Mutating a minibinder at the surface of a bacterial protein

Our target is a bacterial pyridoxamine 5'-phosphate oxidase N-terminal domain-containing protein.

Target sequence: MGEVWDREKRIDAEAGEKYRRAIHGFISQYHRDTLSFLMTTRKNGLPMMRPVSTFVEGWTIQTISQHHQVKLTHVRNHPIVGYLFTDAEGEPYNDLGYTKNVWIAGRCEIVEEPDEIQAFFQRRLAATGIGDAHPHDQSYRRVLMKTTPEYLRAEGFAEQQRPVIYKTFPPI

Starting binder sequence: SLRRKQRATLDEALANATTEQDKANITEAKASVMGFFVDNVGADGKSVEQKKEQLRKLLEYLKSKFSGSAVMIALVNKLLAQI

Backbone model:
Amino acid sequence: MGEVWDREKRIDAEAGEKYRRAIHGFISQYHRDTLSFLMTTRKNGLPMMRPVSTFVEGWTIQTISQHHQVKLTHVRNHPIVGYLFTDAEGEPYNDLGYTKNVWIAGRCEIVEEPDEIQAFFQRRLAATGIGDAHPHDQSYRRVLMKTTPEYLRAEGFAEQQRPVIYKTFPPI
Amino acid sequence: SLRRKQRATLDEALANATTEQDKANITEAKASVMGFFVDNVGADGKSVEQKKEQLRKLLEYLKSKFSGSAVMIALVNKLLAQI
């Protein structure tokens, strides 16, 4: 049995494709079994974390936010963020004794253009059946947080509790 | 949880729908209600009571939008009763 340690390059192309699809599928679950948590960094360096929902397109991780939320201030000051994806209601341990989890670090940009935000809702609706709850309430202004991953660590996918790590993200 | 209860209620209504108009209306309501839960998860500045009030506002909007449908009025009232 080959060892998958910390590097994607230790997996042959077929094995690498297997883990990438499973990991991508895990983080792309929108409404059933995966919780996601967003870490941002305050100006003084203190990490802050909160649960969020995500919509993943390719490797881009997207979170809708109301415009006044404090996490946006953190990102504007320090655009590197973290996402943790983990099981919420699934089996807490697999055969390897781990709950599946995926940590992603990346660069977040804030999209404020109304047309781009509407296009996001249209794409999410088409892909998931999940729409915009507030199209009728103009006081409910939202922005879109788009994160491009730079580092991914996944546990619970490879044998013997070994992590799978990606530092490059070719198209799915 | 409230999200799961409301999703189950919406899915049951969709499964029981007998006209194409009812199916379309329920699908639209489901998209909106699930959008609410997806976009309002977490404790990012709102209390549970504030989120419940916003959900009530969404449901009253849907009730008004579909006020010509007895099926939709009954569905929305059931969702309101779950809050």

Every structure and every statement about binding here comes from prediction, not from measurement.

We begin with S32T+V38I, in the binder's second helix. Ser32 grazes the target's Asp132 and Ala133, while Val38 lies against its Ser53 and Ile130, with a backbone hydrogen bond to the serine. Predicted binding is impaired, so we keep the starting design. Thr32 reaches Pro135 and Ile38 repeats valine's contacts, but the binder's Leu58 leaves Ala133. Perhaps the added bulk shifts the fit.

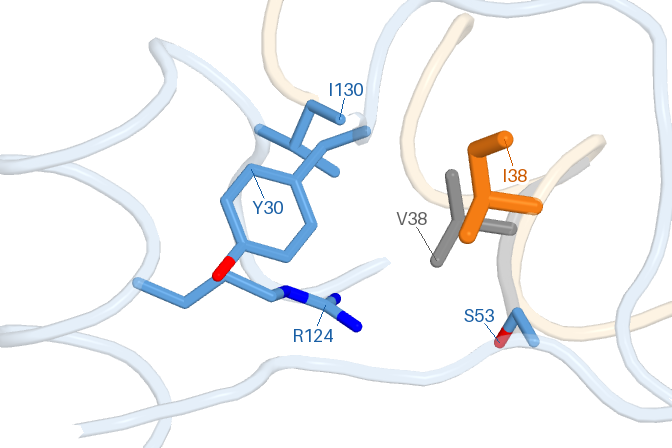
V38I near Ser53 and Ile130, with the old side chain gray, the new one orange and target residues blue. Here and below, any dashes link polar atoms that lie close in one sampled model; the text follows the consensus of the predictions, so the two can differ.

S32Q+V38N changes the same serine and valine. The modelled complex is tighter, and this becomes the running best. Gln32 only brushes the target's Asp132, Ala133 and Pro135, and Asn38 keeps the backbone bond and the Ile130 contact. Amides may suit these partly polar surroundings, though we can't divide the credit.

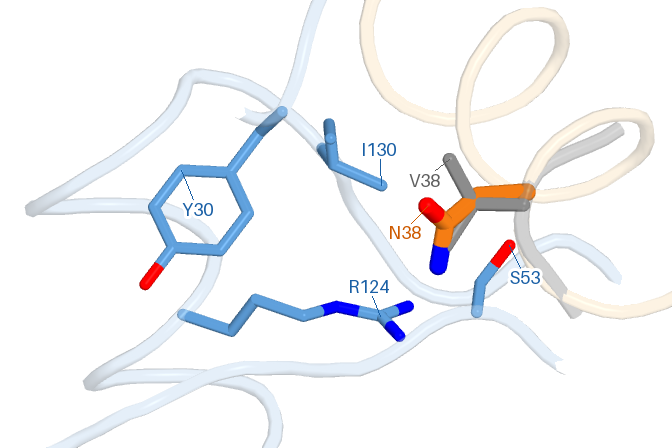
V38N near the target's Ser53 and Ile130.

Next is K46I, in the binder's loop between helices two and three, where lysine hydrogen-bonds to the target's Gln66 and Tyr140. This mutation would probably improve binding, and we carry it forward. Ile46 rests against Gln66, His68 and Gln69, and the binder's Asn40 gains a bond to Gln66. A compact hydrophobic group can cover even polar residues, and here it may also free a partner for a neighbor.

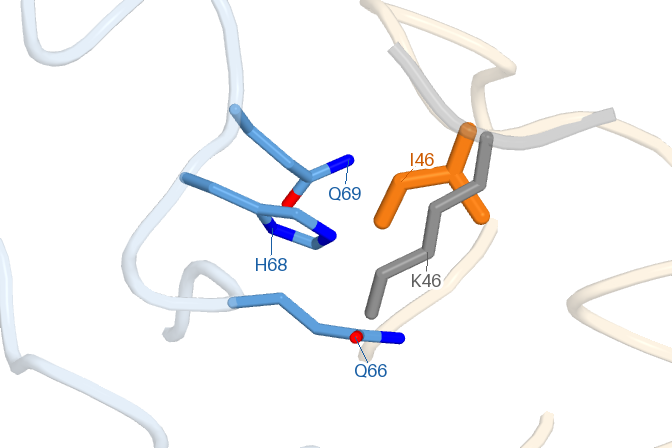
K46I beside the target's Gln66, His68 and Gln69, with the old binder laid onto the new pose.

Now consider A31V+N38S, in helix two. Ala31 bonds backbone to backbone with the target's Gly131, and Asn38, in the current model, bonds to Ser53 through both backbone and side chain while touching Ile130. Predicted binding is greatly impaired. Val31 meets Leu125 and Gly131 but loses the hydrogen bond, and Ser38 keeps only its backbone bond. Valine may be too bulky for so close an approach, serine too short, or both.

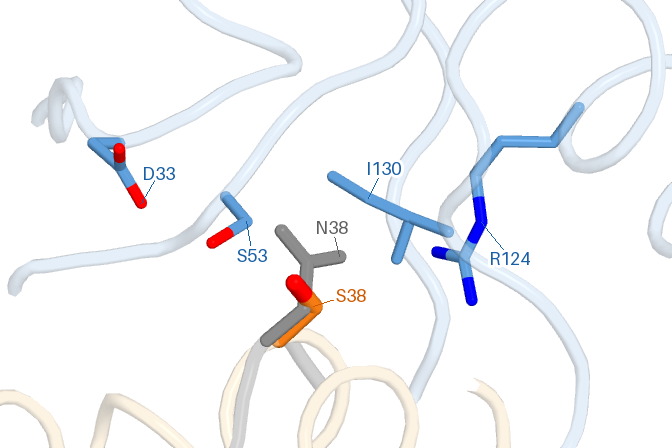
N38S near the target's Ser53 and Ile130.

Q54I+L58W takes us to the binder's third helix. Gln54 bonds to the target's Gln66 and leans on Tyr140, while Leu58 touches Ala133 and Pro135. The modelled complex is much weaker than the running best. Ile54 finds no lasting partner, Trp58 lies on Ala133 and His134, and the binder's Phe36 loses Ala133 and Tyr140. A missing amide and crowding by tryptophan are both plausible causes.

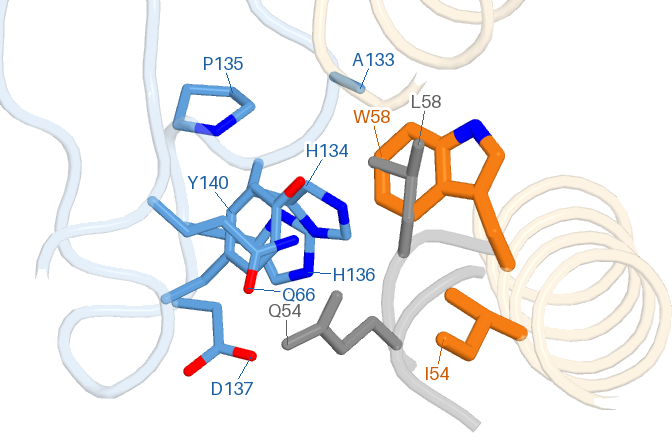
L58W and Q54I near the target's Gln66, Ala133, His134 and Tyr140.

In M34D+G45D, the helix-two methionine hardly reaches the target's Ile130, and the loop glycine just grazes its Val70. Together these mutations would probably improve binding, and we keep both. Asp34 remains marginal, but Asp45 nestles against Gln69 and Val70, bonding to the glutamine and to the valine's backbone, while the binder's Asp44 lets go. The new carboxylate at 45 may anchor the loop, although it isn't tested alone.

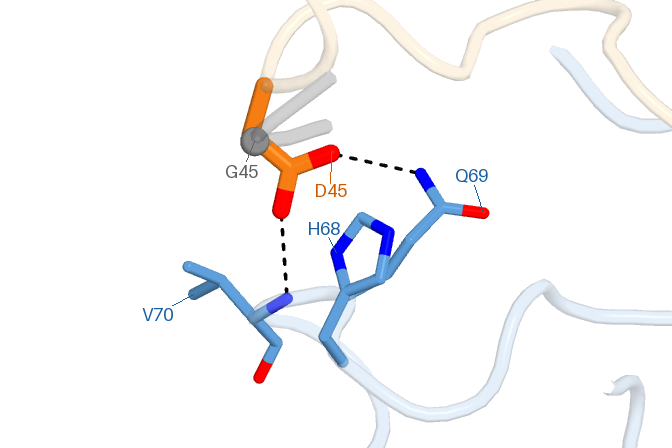
G45D beside the target's Gln69 and Val70.

Q32N shortens a binder side chain that now rests on the target's Asp132. Predicted binding is preserved, and we stay with glutamine. Asn32 bonds to the Asp132 backbone, while the binder's Asn40 loses its bond to Tyr140, so the changes may cancel.

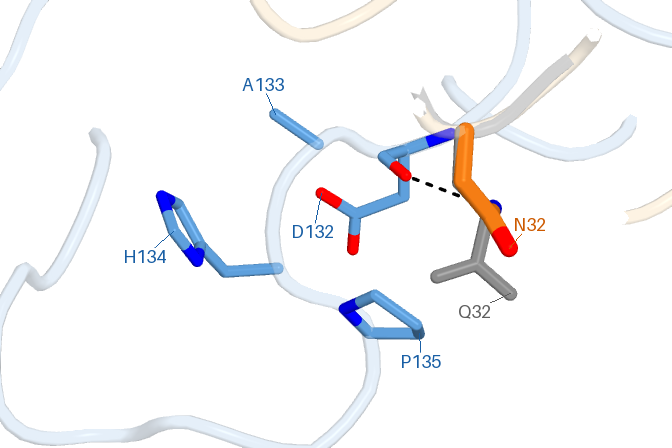
Q32N beside the target's Asp132 and Ala133.

With N40H we replace that helix-two asparagine, which bonds to the target's Gln66 and Tyr140. The modelled complex is weaker than the running best. His40 holds only Gln66, and the binder's Ile46 slips off Gln66 and Gln69. The ring probably fits between the two partners less well than a small amide.

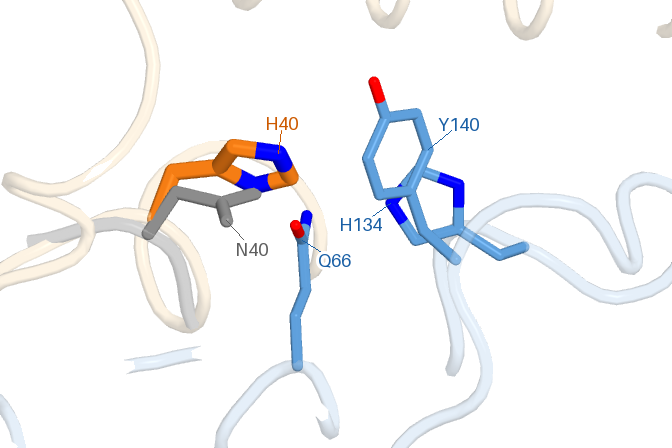
N40H near the target's Gln66 and Tyr140.

D44H+K52I changes a loop residue and a helix-three residue, neither in steady contact with the target. Binding would probably be unaffected, and we adopt neither. His44 meets the target's Arg50 and Pro51, and its backbone bonds to Gln69, while Ile52 stays unengaged. The binder's Ile46 loses Gln66 and Gln69, perhaps offsetting the gains.

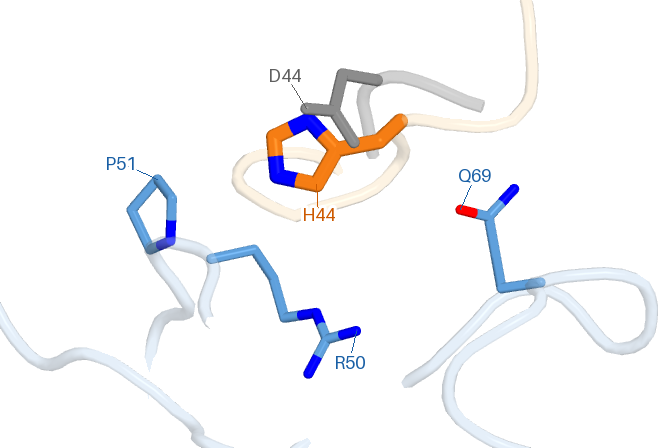
D44H near the target's Arg50, Pro51 and Gln69.

Then comes Q54N+Y61Q, in helix three. Gln54 engages the target's Gln66 and Tyr140, and Tyr61 lies against its His134 and His136. Predicted binding is severely impaired. Asn54 misses Gln66 and scarcely reaches Tyr140, while Gln61 retains only His136. Both candidates that replace Gln54 fare badly, suggesting that its reach and amide matter, but each carries a second mutation.

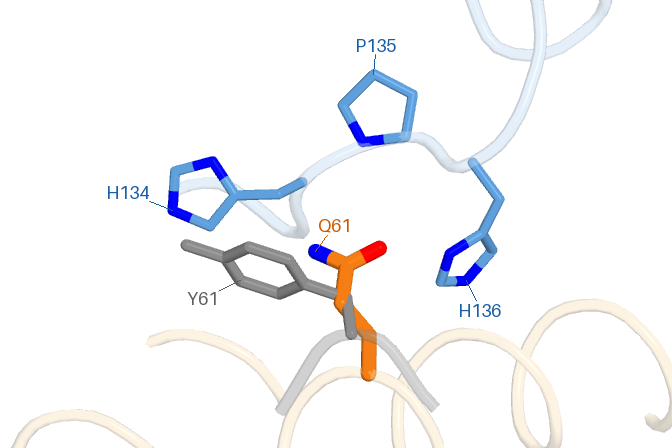
Y61Q beside the target's His134 and His136.

K57R alters a helix-three lysine that only brushes the target's Asp137. The modelled complex is about as tight as the running best, so lysine stays. Arg57 forms a salt bridge with Asp137 and a hydrogen bond to Ser139. Such bonds compete with water, which may be why they bring no clear gain.

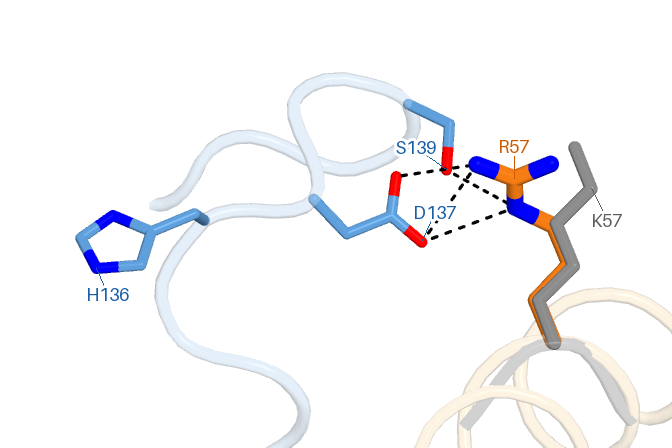
K57R beside the target's Asp137 and Ser139.

F36V replaces the helix-two ring that spans the target's Ala133 and Tyr140. This would probably compromise binding badly. Val36 reaches only Ala133, and the binder's Asn40, Asp45 and Ile46 each lose an interaction too. Since this is a single mutation, we have good reason to think the ring supports the surrounding interface.

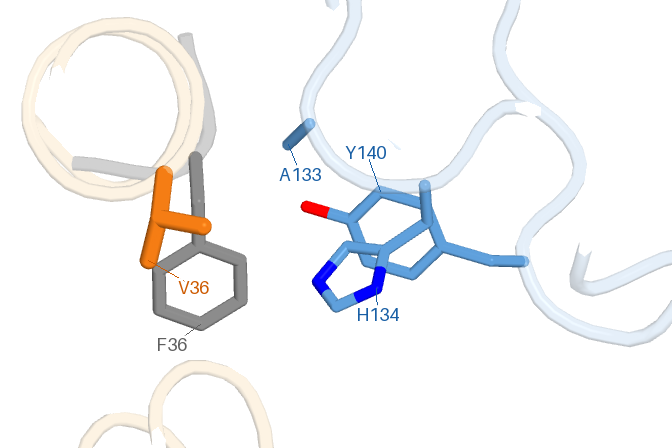
F36V near the target's Ala133 and Tyr140.

A31T+D39W also sits in helix two. Ala31 has its backbone bond to the target's Gly131, and Asp39 touches Ile64 and forms a salt bridge with Arg124. Predicted binding is greatly impaired. The model can't place this binder reliably, so we have no contacts to interpret. Branching at 31, or exchanging a charge partner for a large ring at 39, could be responsible.

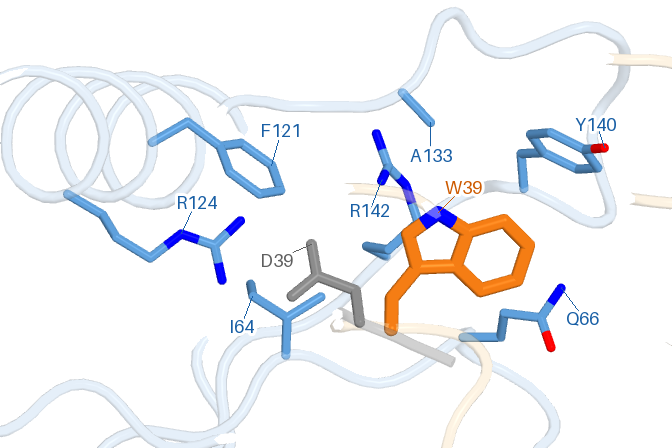
D39W near the target's Ile64 and Arg124, in an uncertain pose.

In Q32M+V41P, the glutamine rests on the target's Asp132 and the loop valine on its Pro51 and Val52. The modelled complex is about as tight as the running best, which we retain. Met32 moves to Ala133, and Pro41 meets Leu35 and Val52, while the binder's Asp45 and Ile46 lose some contacts. One set of packing interactions seems to stand in for another.

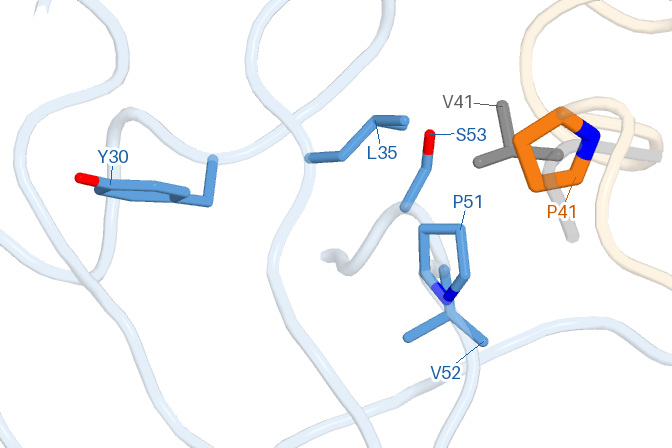
V41P beside the target's Leu35, Pro51 and Val52.

E28Q+K57R pairs a helix-two glutamate that has no steady contact with the lysine that brushes the target's Asp137. This would probably improve binding, and both mutations go forward. Arg57 again engages Asp137 and Ser139, Gln28 has no lasting partner, and the binder's Gln32 gains a bond to the Ala133 backbone. Because K57R alone is neutral, the gain appears to need E28Q, by itself or in combination. Removing a negative charge may help indirectly, but the contacts don't settle it.

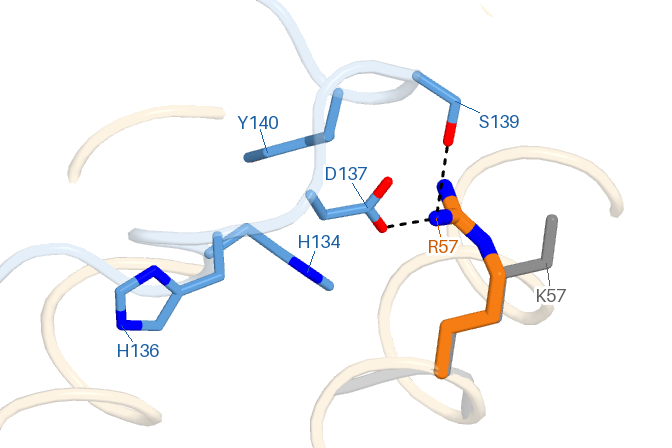
K57R near the target's Asp137 and Ser139.

A31G+R57E changes the alanine bonded to the target's Gly131 and the arginine holding its Asp137 and Ser139. Predicted binding is impaired. Gly31 keeps the backbone bond, but Glu57 loses both partners and only skims Tyr140, and the binder's Phe36 loses its packing. Glutamate may be repelled by Asp137, and glycine may loosen the helix.

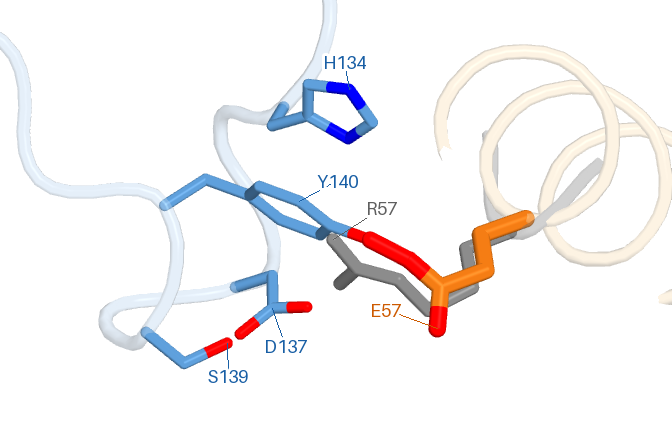
R57E near the target's Asp137, Ser139 and Tyr140.

Q32F replaces the binder glutamine now bonded to the target's Ala133 backbone. The modelled complex is far weaker than the running best. Phe32 lies on Asp132 and Pro135 without that bond, and the binder's Phe36 loses Tyr140, although new salt bridges appear elsewhere. Since methionine is tolerated in an earlier pair, the rigid, bulky ring is a likelier problem than hydrophobicity itself.

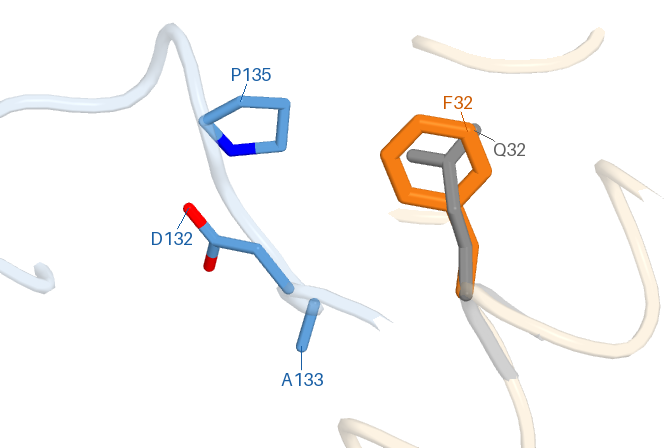
Q32F beside the target's Asp132, Ala133 and Pro135.

Our best design overall carries E28Q+S32Q+M34D+V38N+G45D+K46I+K57R. Its modelled interface is confident, and its predicted binding is far better than at the start.

Final binder sequence: SLRRKQRATLDEALANATTEQDKANITQAKAQVDGFFNDNVGADDISVEQKKEQLRRLLEYLKSKFSGSAVMIALVNKLLAQI

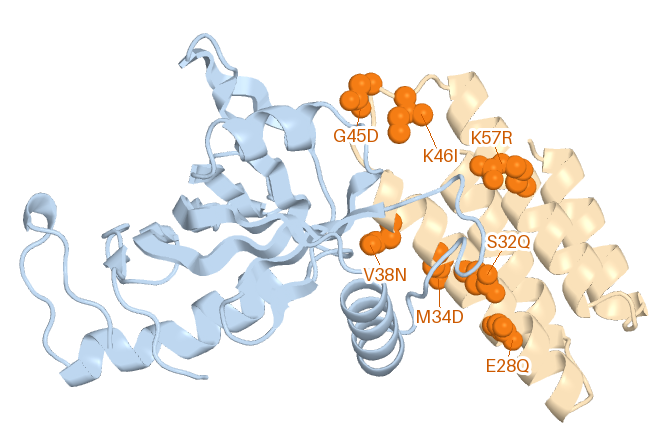
The final complex, with the target pale blue, the binder pale orange and side chains that differ from the start as orange spheres.

So what does this target want? The single mutations give the clearest guidance: the predictions favor the binder's Phe36 ring across the target's Ala133 and Tyr140, the small amide of Asn40 between Gln66 and Tyr140, hydrophobic Ile46 against Gln66, His68 and Gln69, and a flexible side chain such as glutamine at 32.

With less certainty, because the evidence comes from pairs, they favor small Ala31 by the target's Gly131, polar Asn38 at Ser53, acidic Asp39 opposite Arg124, and Asp45 at Gln69 and Val70. On the binder's third helix, they favor Gln54 reaching Gln66, Leu58 and Tyr61 against the stretch from Ala133 to His136, and a positive charge at 57 facing Asp137, with arginine accompanied by Gln28.

They argue against shrinking Phe36 or putting rings at 32 or 40 and, more tentatively, against branching at 31, tryptophan at 39 or 58, shortening Gln54, or an acid at 57. Throughout, a new contact is worth judging by what it costs the neighbors.